User: The target is FMN reductase (NADPH) from Bacillota.

Target sequence: MNVYDAIMKRRTIRKFEQKAVSEDNLVKLVDCARVAAYGANVQPLKFMIVNNSETLQKIYPMTKWAGYLADGAPKENERPAAYIAVLGDSSIKSNKMYEVEAGAAVTTMMLEAVEMGLGTCWLGAIQRDEIKKLLELDENLNVVYLLAVGYPKQESKIVDMKDNGVKYYEDENGVINVPKRSLEEILIK

Starting minibinder: GPRMSAEETLKRLEDRARQNMAGEEEDADAELGYSRRQQRIIERIAELAPQVSDPDELLEAMEAAFSPDEMQVADRFFDVLVDFE

Computed backbone of the complex, before any changes:
């Protein structure tokens, strides 16, 4: 699979098979994030893999999913096999503005996950202080995002956007439809 | 997804404000750990959240409620209310 194919295939997946993801694959995702493009090469991020069953169960209530879908969050038998916690290290970058770096890192991990046959969901709606306490993170480590990872149990496709309609929806076949702006609109001539 | 309660919304916004004070570090309130301007903005977002059904409606409500200058600050918090497609 080439890079363009991975980019075009990637969809947010919110429901997962109950198959474990190998630690080697999760570590490889973090290795991809390690070499993402960081401003002035500051590299202010750290990562924690969460794949222990007990901890996974405790994290789930600290997350919210799919703001446009009534039943978009995973049921107990659809939950992710792992989370990768994306952490900002204030001993490296004291102003605690990590969103640009985290976006680069998360996107890089999501693309490699496609090559591995994995689905992912980038979670912003999370209880950051409770997650930090649960994971027993050192004072300088701050939770920026979670990346949910697992084998996909859901279908999602890009559809043409109409009338600036941004809301993704589930169609009659249970497939998530995600409106994307046309190339013609976004490529300024 | 189901509506977030005002309490859940405020908690997420407060967590972000404590972590990210960009350009307002000197204005931080000692008890809050972030500026009083940020506090007023995030409280308003938390009041709006239960009045709407989804993040797009929340964004529209925020745009109607805030001046352009306030919206620049408010928009920095939006990612803590969503997942990403």
């Amino acid at each position: 699979m080439n890079v363009y194919d991975a980019i075009m295939k990637r969809r947010t997946i919110r429901k997962f098979e109950q198959k474990a993801v190998s630690e080697d694959n999760l570590v490889k995702l973090v290795d991809c994030a390690r070499v993402a493009a960081y401003g002035a090469n500051v590299q202010p991020l750290k990562f924690m893999i969460v794949n222990n069953s007990e901890t996974l169960q405790k994290i789930y209530p600290m997350t919210k999913w799919a703001g446009y879908l009534a039943d978009g969050a995973p049921k107990e038998n659809e939950r992710p096999a792992a989370y990768i916690a994306v952490l900002g290290d204030s001993s490296i970058k004291s102003n605690k503005m990590y969103e640009v770096e985290a976006g680069a890192a998360v996107t890089t991990m999501m693309l490699e996950a496609v090559e591995m046959g994995l689905g992912t969901c980038w979670l912003g709606a999370i209880q950051r202080d409770e997650i930090k306490k649960l994971l027993e993170l050192d004072e300088n480590l701050n939770v920026v995002y979670l990346l949910a990872v697992g084998y996909p149990k859901q279908e999602s496709k890009i559809v043409d956007m109409k009338d600036n309609g941004v809301k993704y929806y589930e169609d009659e076949n249970g497939v998530i439809n995600v409106p994307k702006r046309s190339l013609e609109e976004i490529l300024i001539k | 997804g189901p509506r977030m309660s005002a309490e859940e919304t405020l908690k997420r916004l407060e967590d972000r404000a404590r972590q990210n004070m960009a350009g307002e570090e000197e204005d931080a309130d000692a008890e809050l750990g972030y500026s009083r301007r940020q506090q007023r903005i995030i409280e308003r977002i938390a009041e709006l959240a239960p009045q709407v059904s989804d993040p797009d409606e929340l964004l529209e409500a925020m745009e109607a409620a805030f001046s352009p200058d306030e919206m620049q600050v408010a928009d920095r918090f939006f990612d803590v209310l969503v997942d990403f497609e």

All structures and binding effects discussed here are computed predictions, not measurements.

With the starting binder as the reference, what does Asn20His do?

Expert: Predicted binding is about the same. Like the asparagine, histidine at this helix 1 position hydrogen-bonds to target Glu99. It also rests against target Met97, and binder Gln19 gains a hydrogen bond to the backbone of target Val143, but these additions bring no clear benefit. The reference is unchanged.

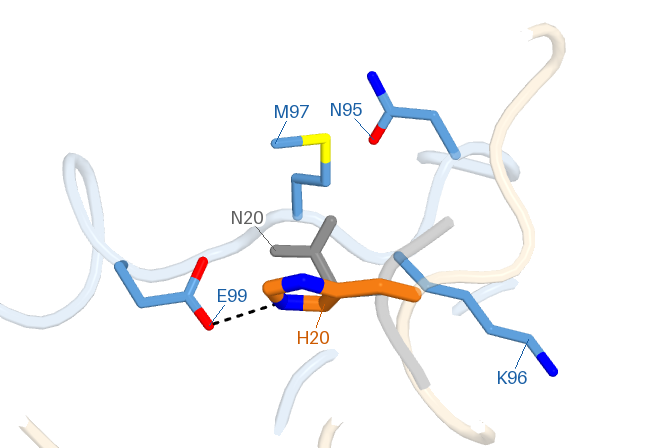
Asn20His, with the old side chain in gray, the new one in orange, and target Asn95, Lys96, Met97 and Glu99 in blue. Only one of the repeated predictions is pictured each time, with dashes for its possible hydrogen bonds; the text goes by what most predictions agree on, which may be fewer bonds.

User: How about Arg16Met/Asp79Ile?

Expert: This mutant ranks worse and is set aside. In helix 1, binder Arg16 gives up a salt bridge to target Glu99; in helix 4, Asp79 gives up a hydrogen bond and packing with target Tyr145. Both nonpolar replacements only graze the target. The lost polar contacts may explain the result, though neither mutation can be blamed alone.

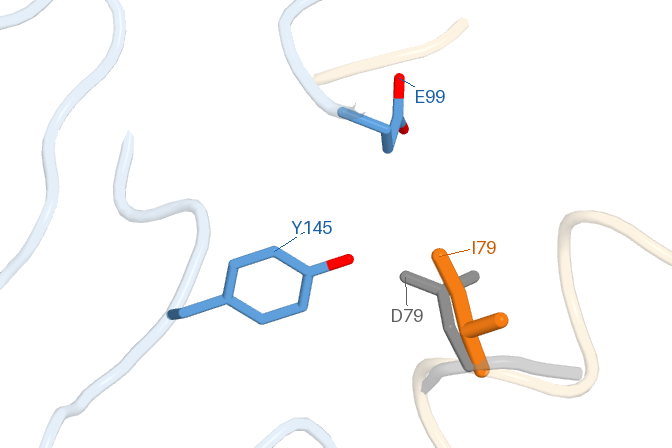
Asp79Ile beside target Glu99 and Tyr145.

User: What happens with Val82Asn?

Expert: It is a large predicted loss. Val82, in the binder's C-terminal tail, makes backbone hydrogen bonds with target Gly124 and Ala125, whereas the mutant cannot be placed reliably. Asparagine has the same backbone groups, so valine's branched, nonpolar side chain may help position them. Valine stays.

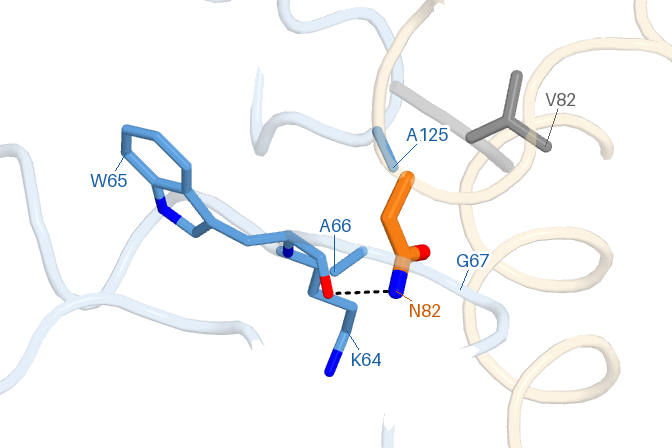
Val82Asn with target Lys64, Trp65, Ala66, Gly67 and Ala125.

User: And Asn20His/Val80Gln?

Expert: Predicted binding is far weaker, and the pair is not kept. Binder Val80, in helix 4, lies against target Arg128, but no dependable bound arrangement emerges for the mutant. Since Asn20His alone changes little, Val80Gln or its combination with histidine is the likely problem in this background.

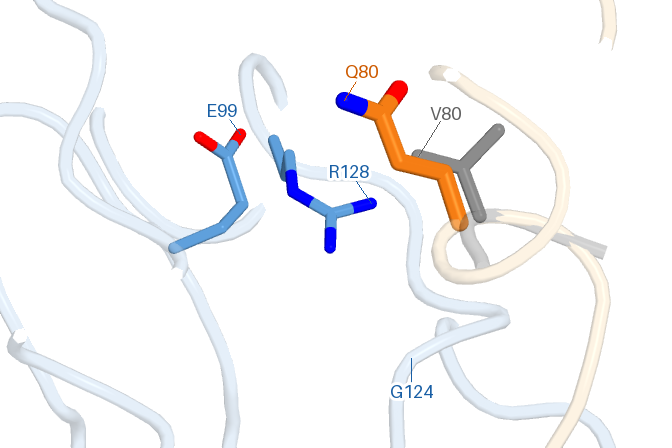
Val80Gln near target Glu99, Gly124 and Arg128.

User: What about Asn20Thr/Phe84Ile?

Expert: The pair is predicted to be very harmful and is dropped. Binder Asn20 hydrogen-bonds to target Glu99. In the tail, Phe84 sits against target Trp122 and Tyr145 while its backbone bonds to target Thr12 and Trp122. The mutant's placement is uncertain. Losing aromatic packing is a plausible cause, but the threonine may contribute.

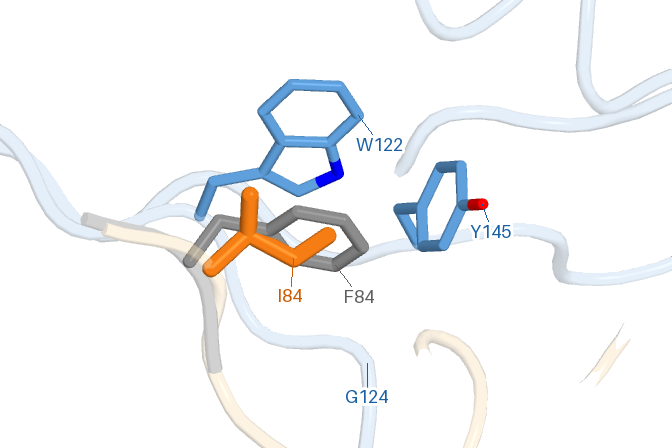
Phe84Ile with target Trp122, Gly124 and Tyr145.

User: How does Asp83Glu fare?

Expert: It ranks far worse, so aspartate stays in the tail. Both residues form a salt bridge with target Arg14, hydrogen-bond to target Tyr168 and the Ala66 backbone, and fit against target Trp65, Cys121 and Leu123. The contacts do not explain the loss; perhaps glutamate's extra methylene strains a tight fit.

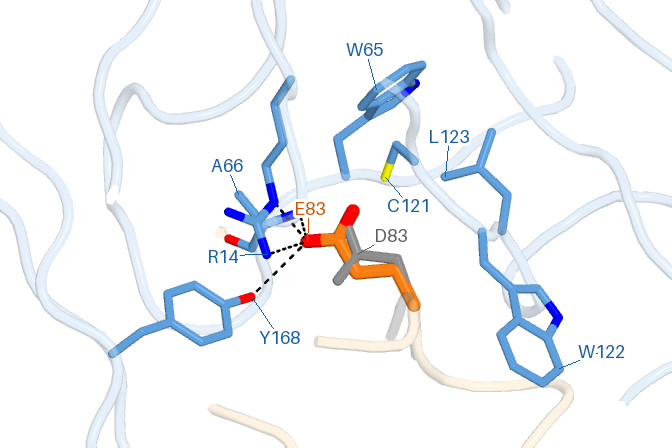
Asp83Glu among target Arg14, Trp65, Ala66, Cys121, Leu123 and Tyr168.

User: What does Gln19Phe do?

Expert: Predicted binding is weaker. Binder Gln19, in helix 1, leans on target Arg128. Phenylalanine meets target Asn142 instead, and the salt bridge from binder Arg18 to target Asp129 disappears. A bulky nonpolar ring may suit this charged patch poorly, and glutamine is retained.

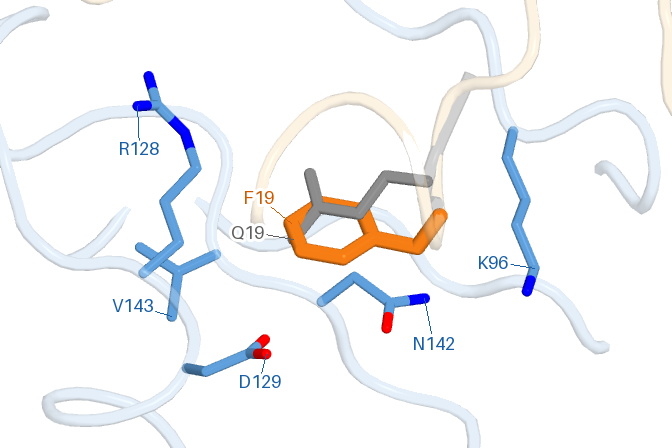
Gln19Phe near target Arg128, Asp129 and Asn142.

User: And Asp79Tyr?

Expert: The result is a large predicted loss, leaving the reference as it is. Binder Asp79 hydrogen-bonds to target Tyr145 but lies near the like charge of target Glu99. Tyrosine removes that repulsion, yet yields no trustworthy model of the complex. Its ring may be too large for the space.

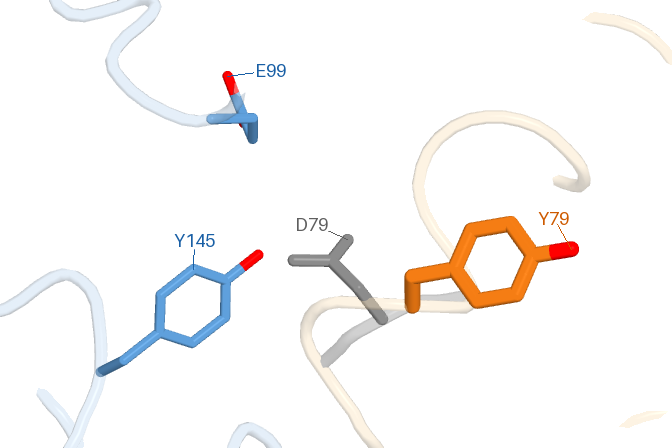
Asp79Tyr beside target Glu99 and Tyr145.

User: What is the effect of Arg12Ile?

Expert: It ranks better and becomes the reference. Arginine at this helix 1 position contacts target Lys64 and Ala125, while isoleucine settles against target Ala125 and Ile126. Binder Met4 now touches target Lys64, and binder Asp15 packs against target Arg128. A compact hydrophobic side chain probably suits this spot better than a positive charge beside a lysine.

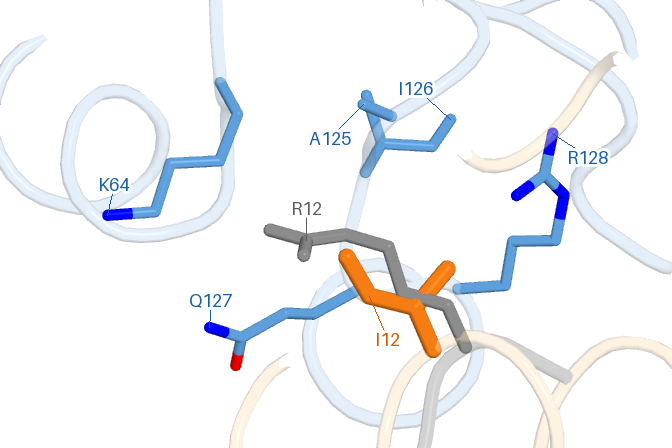
Arg12Ile with target Lys64, Ala125, Ile126 and Arg128.

User: What does Val80Gln do on that reference?

Expert: It is predicted to be harmful and is not carried forward. Glutamine replaces valine's packing against target Arg128 with a hydrogen bond. Meanwhile, binder Asp15 and Asp56 lose packing with target Arg128 and Val166, respectively, and binder Asn20 loses its hydrogen bond to target Glu99. Those losses appear to outweigh the new bond.

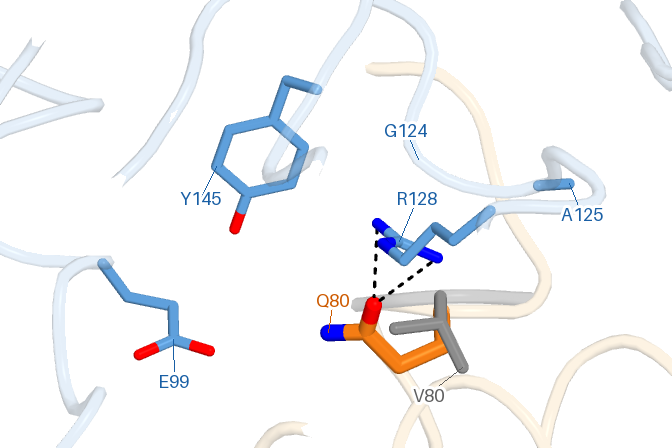
Val80Gln with target Glu99, Ala125, Arg128 and Tyr145.

User: How about Lys11Leu/Ala22Arg?

Expert: The pair is predicted to be harmless but no better, so the reference stands. In helix 1, Leu11 keeps lysine's contact with target Gln127 but loses its salt bridge and packing with target Glu130. In a binder loop where alanine has no lasting contact, Arg22 reaches target Met97 and forms a salt bridge with target Glu99. The changes may cancel out.

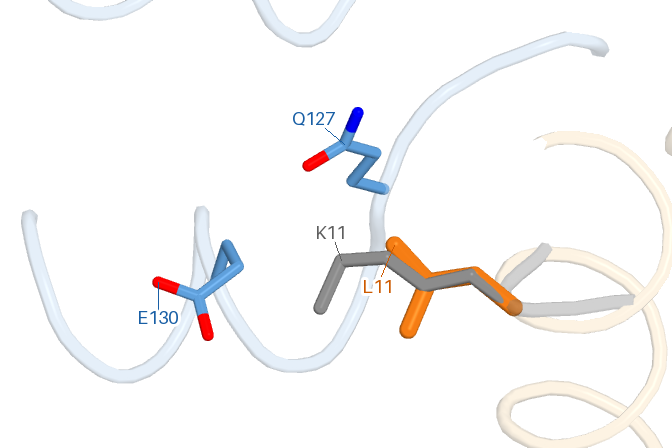
Lys11Leu beside target Gln127 and Glu130.

User: What happens with Arg16Tyr?

Expert: Predicted binding is stronger, making this mutant the reference. Binder Arg16 pairs with target Glu99 but sits near the positive target Arg128. Tyrosine hydrogen-bonds to that glutamate and packs against both residues, plausibly keeping a polar link without the repulsion.

Elsewhere, binder Gln19 bonds to the target's Arg128 backbone, and binder Asn20 switches from target Glu99 to the Val143 backbone. Binder Glu57 loses its salt bridge to target Lys167.

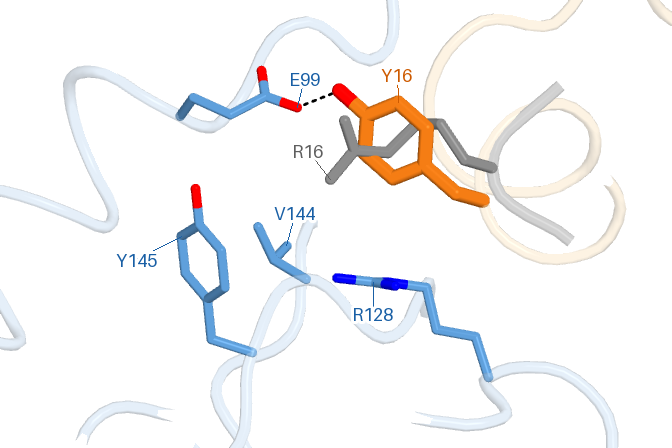
Arg16Tyr among target Glu99, Arg128, Val144 and Tyr145.

User: And Asn20His/Val80Gln on this reference?

Expert: Here it is a predicted gain, and both mutations join the reference. Binder His20 keeps asparagine's bond to the target's Val143 backbone, adds one to the Lys96 backbone, and nestles against target Tyr98, Asn142 and Val144. Binder position 80 trades a backbone bond with target Ala125 for a hydrogen bond to target Arg128, while binder Arg76 loses a salt bridge to target Glu99.

The same pair ranks far worse on the starting binder, so Ile12, Tyr16 or both seem to change how it fits. Neither new mutation can be credited alone.

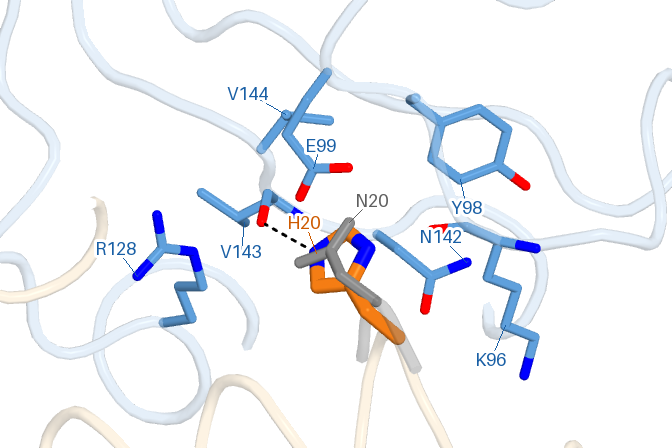
Asn20His with target Lys96, Tyr98, Asn142, Val143 and Val144.

User: What about Ile12Arg/Glu57Leu?

Expert: This mutant ranks far worse and is discarded. Binder Arg12 keeps isoleucine's contact with target Ala125, bonds to its backbone and touches target Ile126. However, binder Lys11 loses packing with target Gln127 and Glu130, and binder Asp15 loses its bond to the target's Arg128 backbone. In helix 3, Leu57 cannot make the salt bridge to target Lys167, which is present again in the reference. Either mutation, or both, could be responsible.

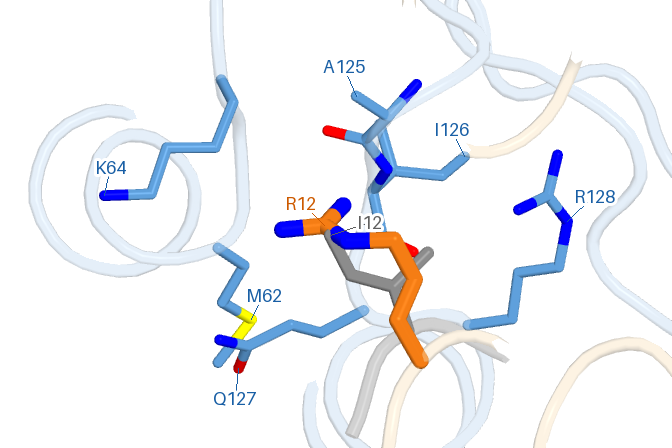
Ile12Arg near target Lys64, Ala125, Ile126, Gln127 and Arg128.

User: How does Leu81Ser fare?

Expert: Predicted binding is far weaker, so leucine stays. Binder Leu81, in helix 4, only brushes target Ala125, yet the serine mutant has no reliable binding position. So slight a contact does not explain this; leucine may support the binder's own fold next to the tail.

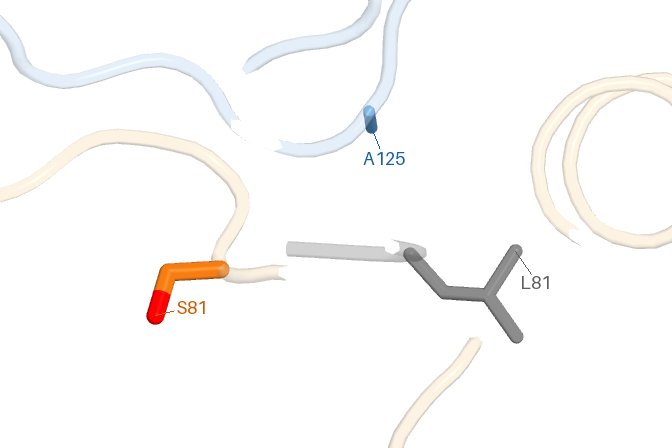
Leu81Ser near target Ala125, with the mutant laid onto the reference's pose.

User: Which design ranks best overall, and what does this target want from a binder?

Expert: The best is Arg12Ile/Arg16Tyr/Asn20His/Val80Gln, which ranks far better than the start and has a confidently predicted interface.

Its sequence: GPRMSAEETLKILEDYARQHMAGEEEDADAELGYSRRQQRIIERIAELAPQVSDPDELLEAMEAAFSPDEMQVADRFFDQLVDFE

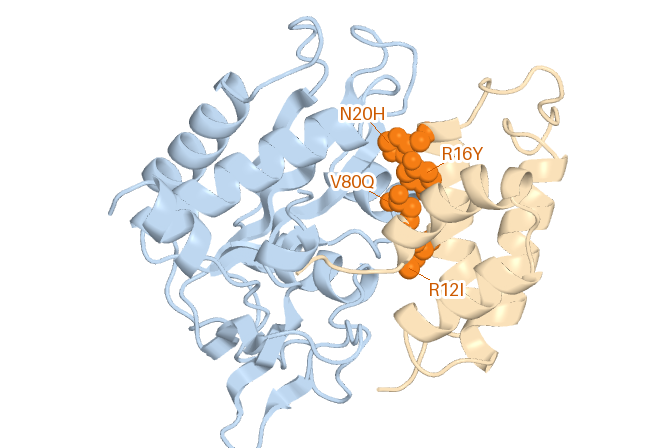
The whole complex, with the target in pale blue, the binder in pale orange and side chains that differ from the start as orange spheres.

The predictions favor preserving the binder's tail: Val82 for backbone pairing, the short acidic Asp83 for target Arg14, and aromatic Phe84 against target Trp122 and Tyr145. Binder Glu85 adds salt bridges to target Arg11 and Arg14, while the acidic stretch from binder Asp54 to Glu57 meets target Tyr68 and Lys167.

Along helix 1, they favor hydrophobic Ile12 against target Ala125, an uncharged, hydrogen-bonding aromatic at position 16 beside target Glu99 and Arg128, and polar Gln19. Binder Lys11 and Arg18 complement target Glu130 and Asp129. Binder His20 and Gln80 are favored together, in the background carrying Ile12 and Tyr16.

In the binder, the predictions argue against lengthening Asp83, putting small polar residues at 81 or 82, or placing bulky rings at 19 or 79. They also show that an added hydrogen bond is no guarantee of a gain, since its value depends on the neighboring contacts.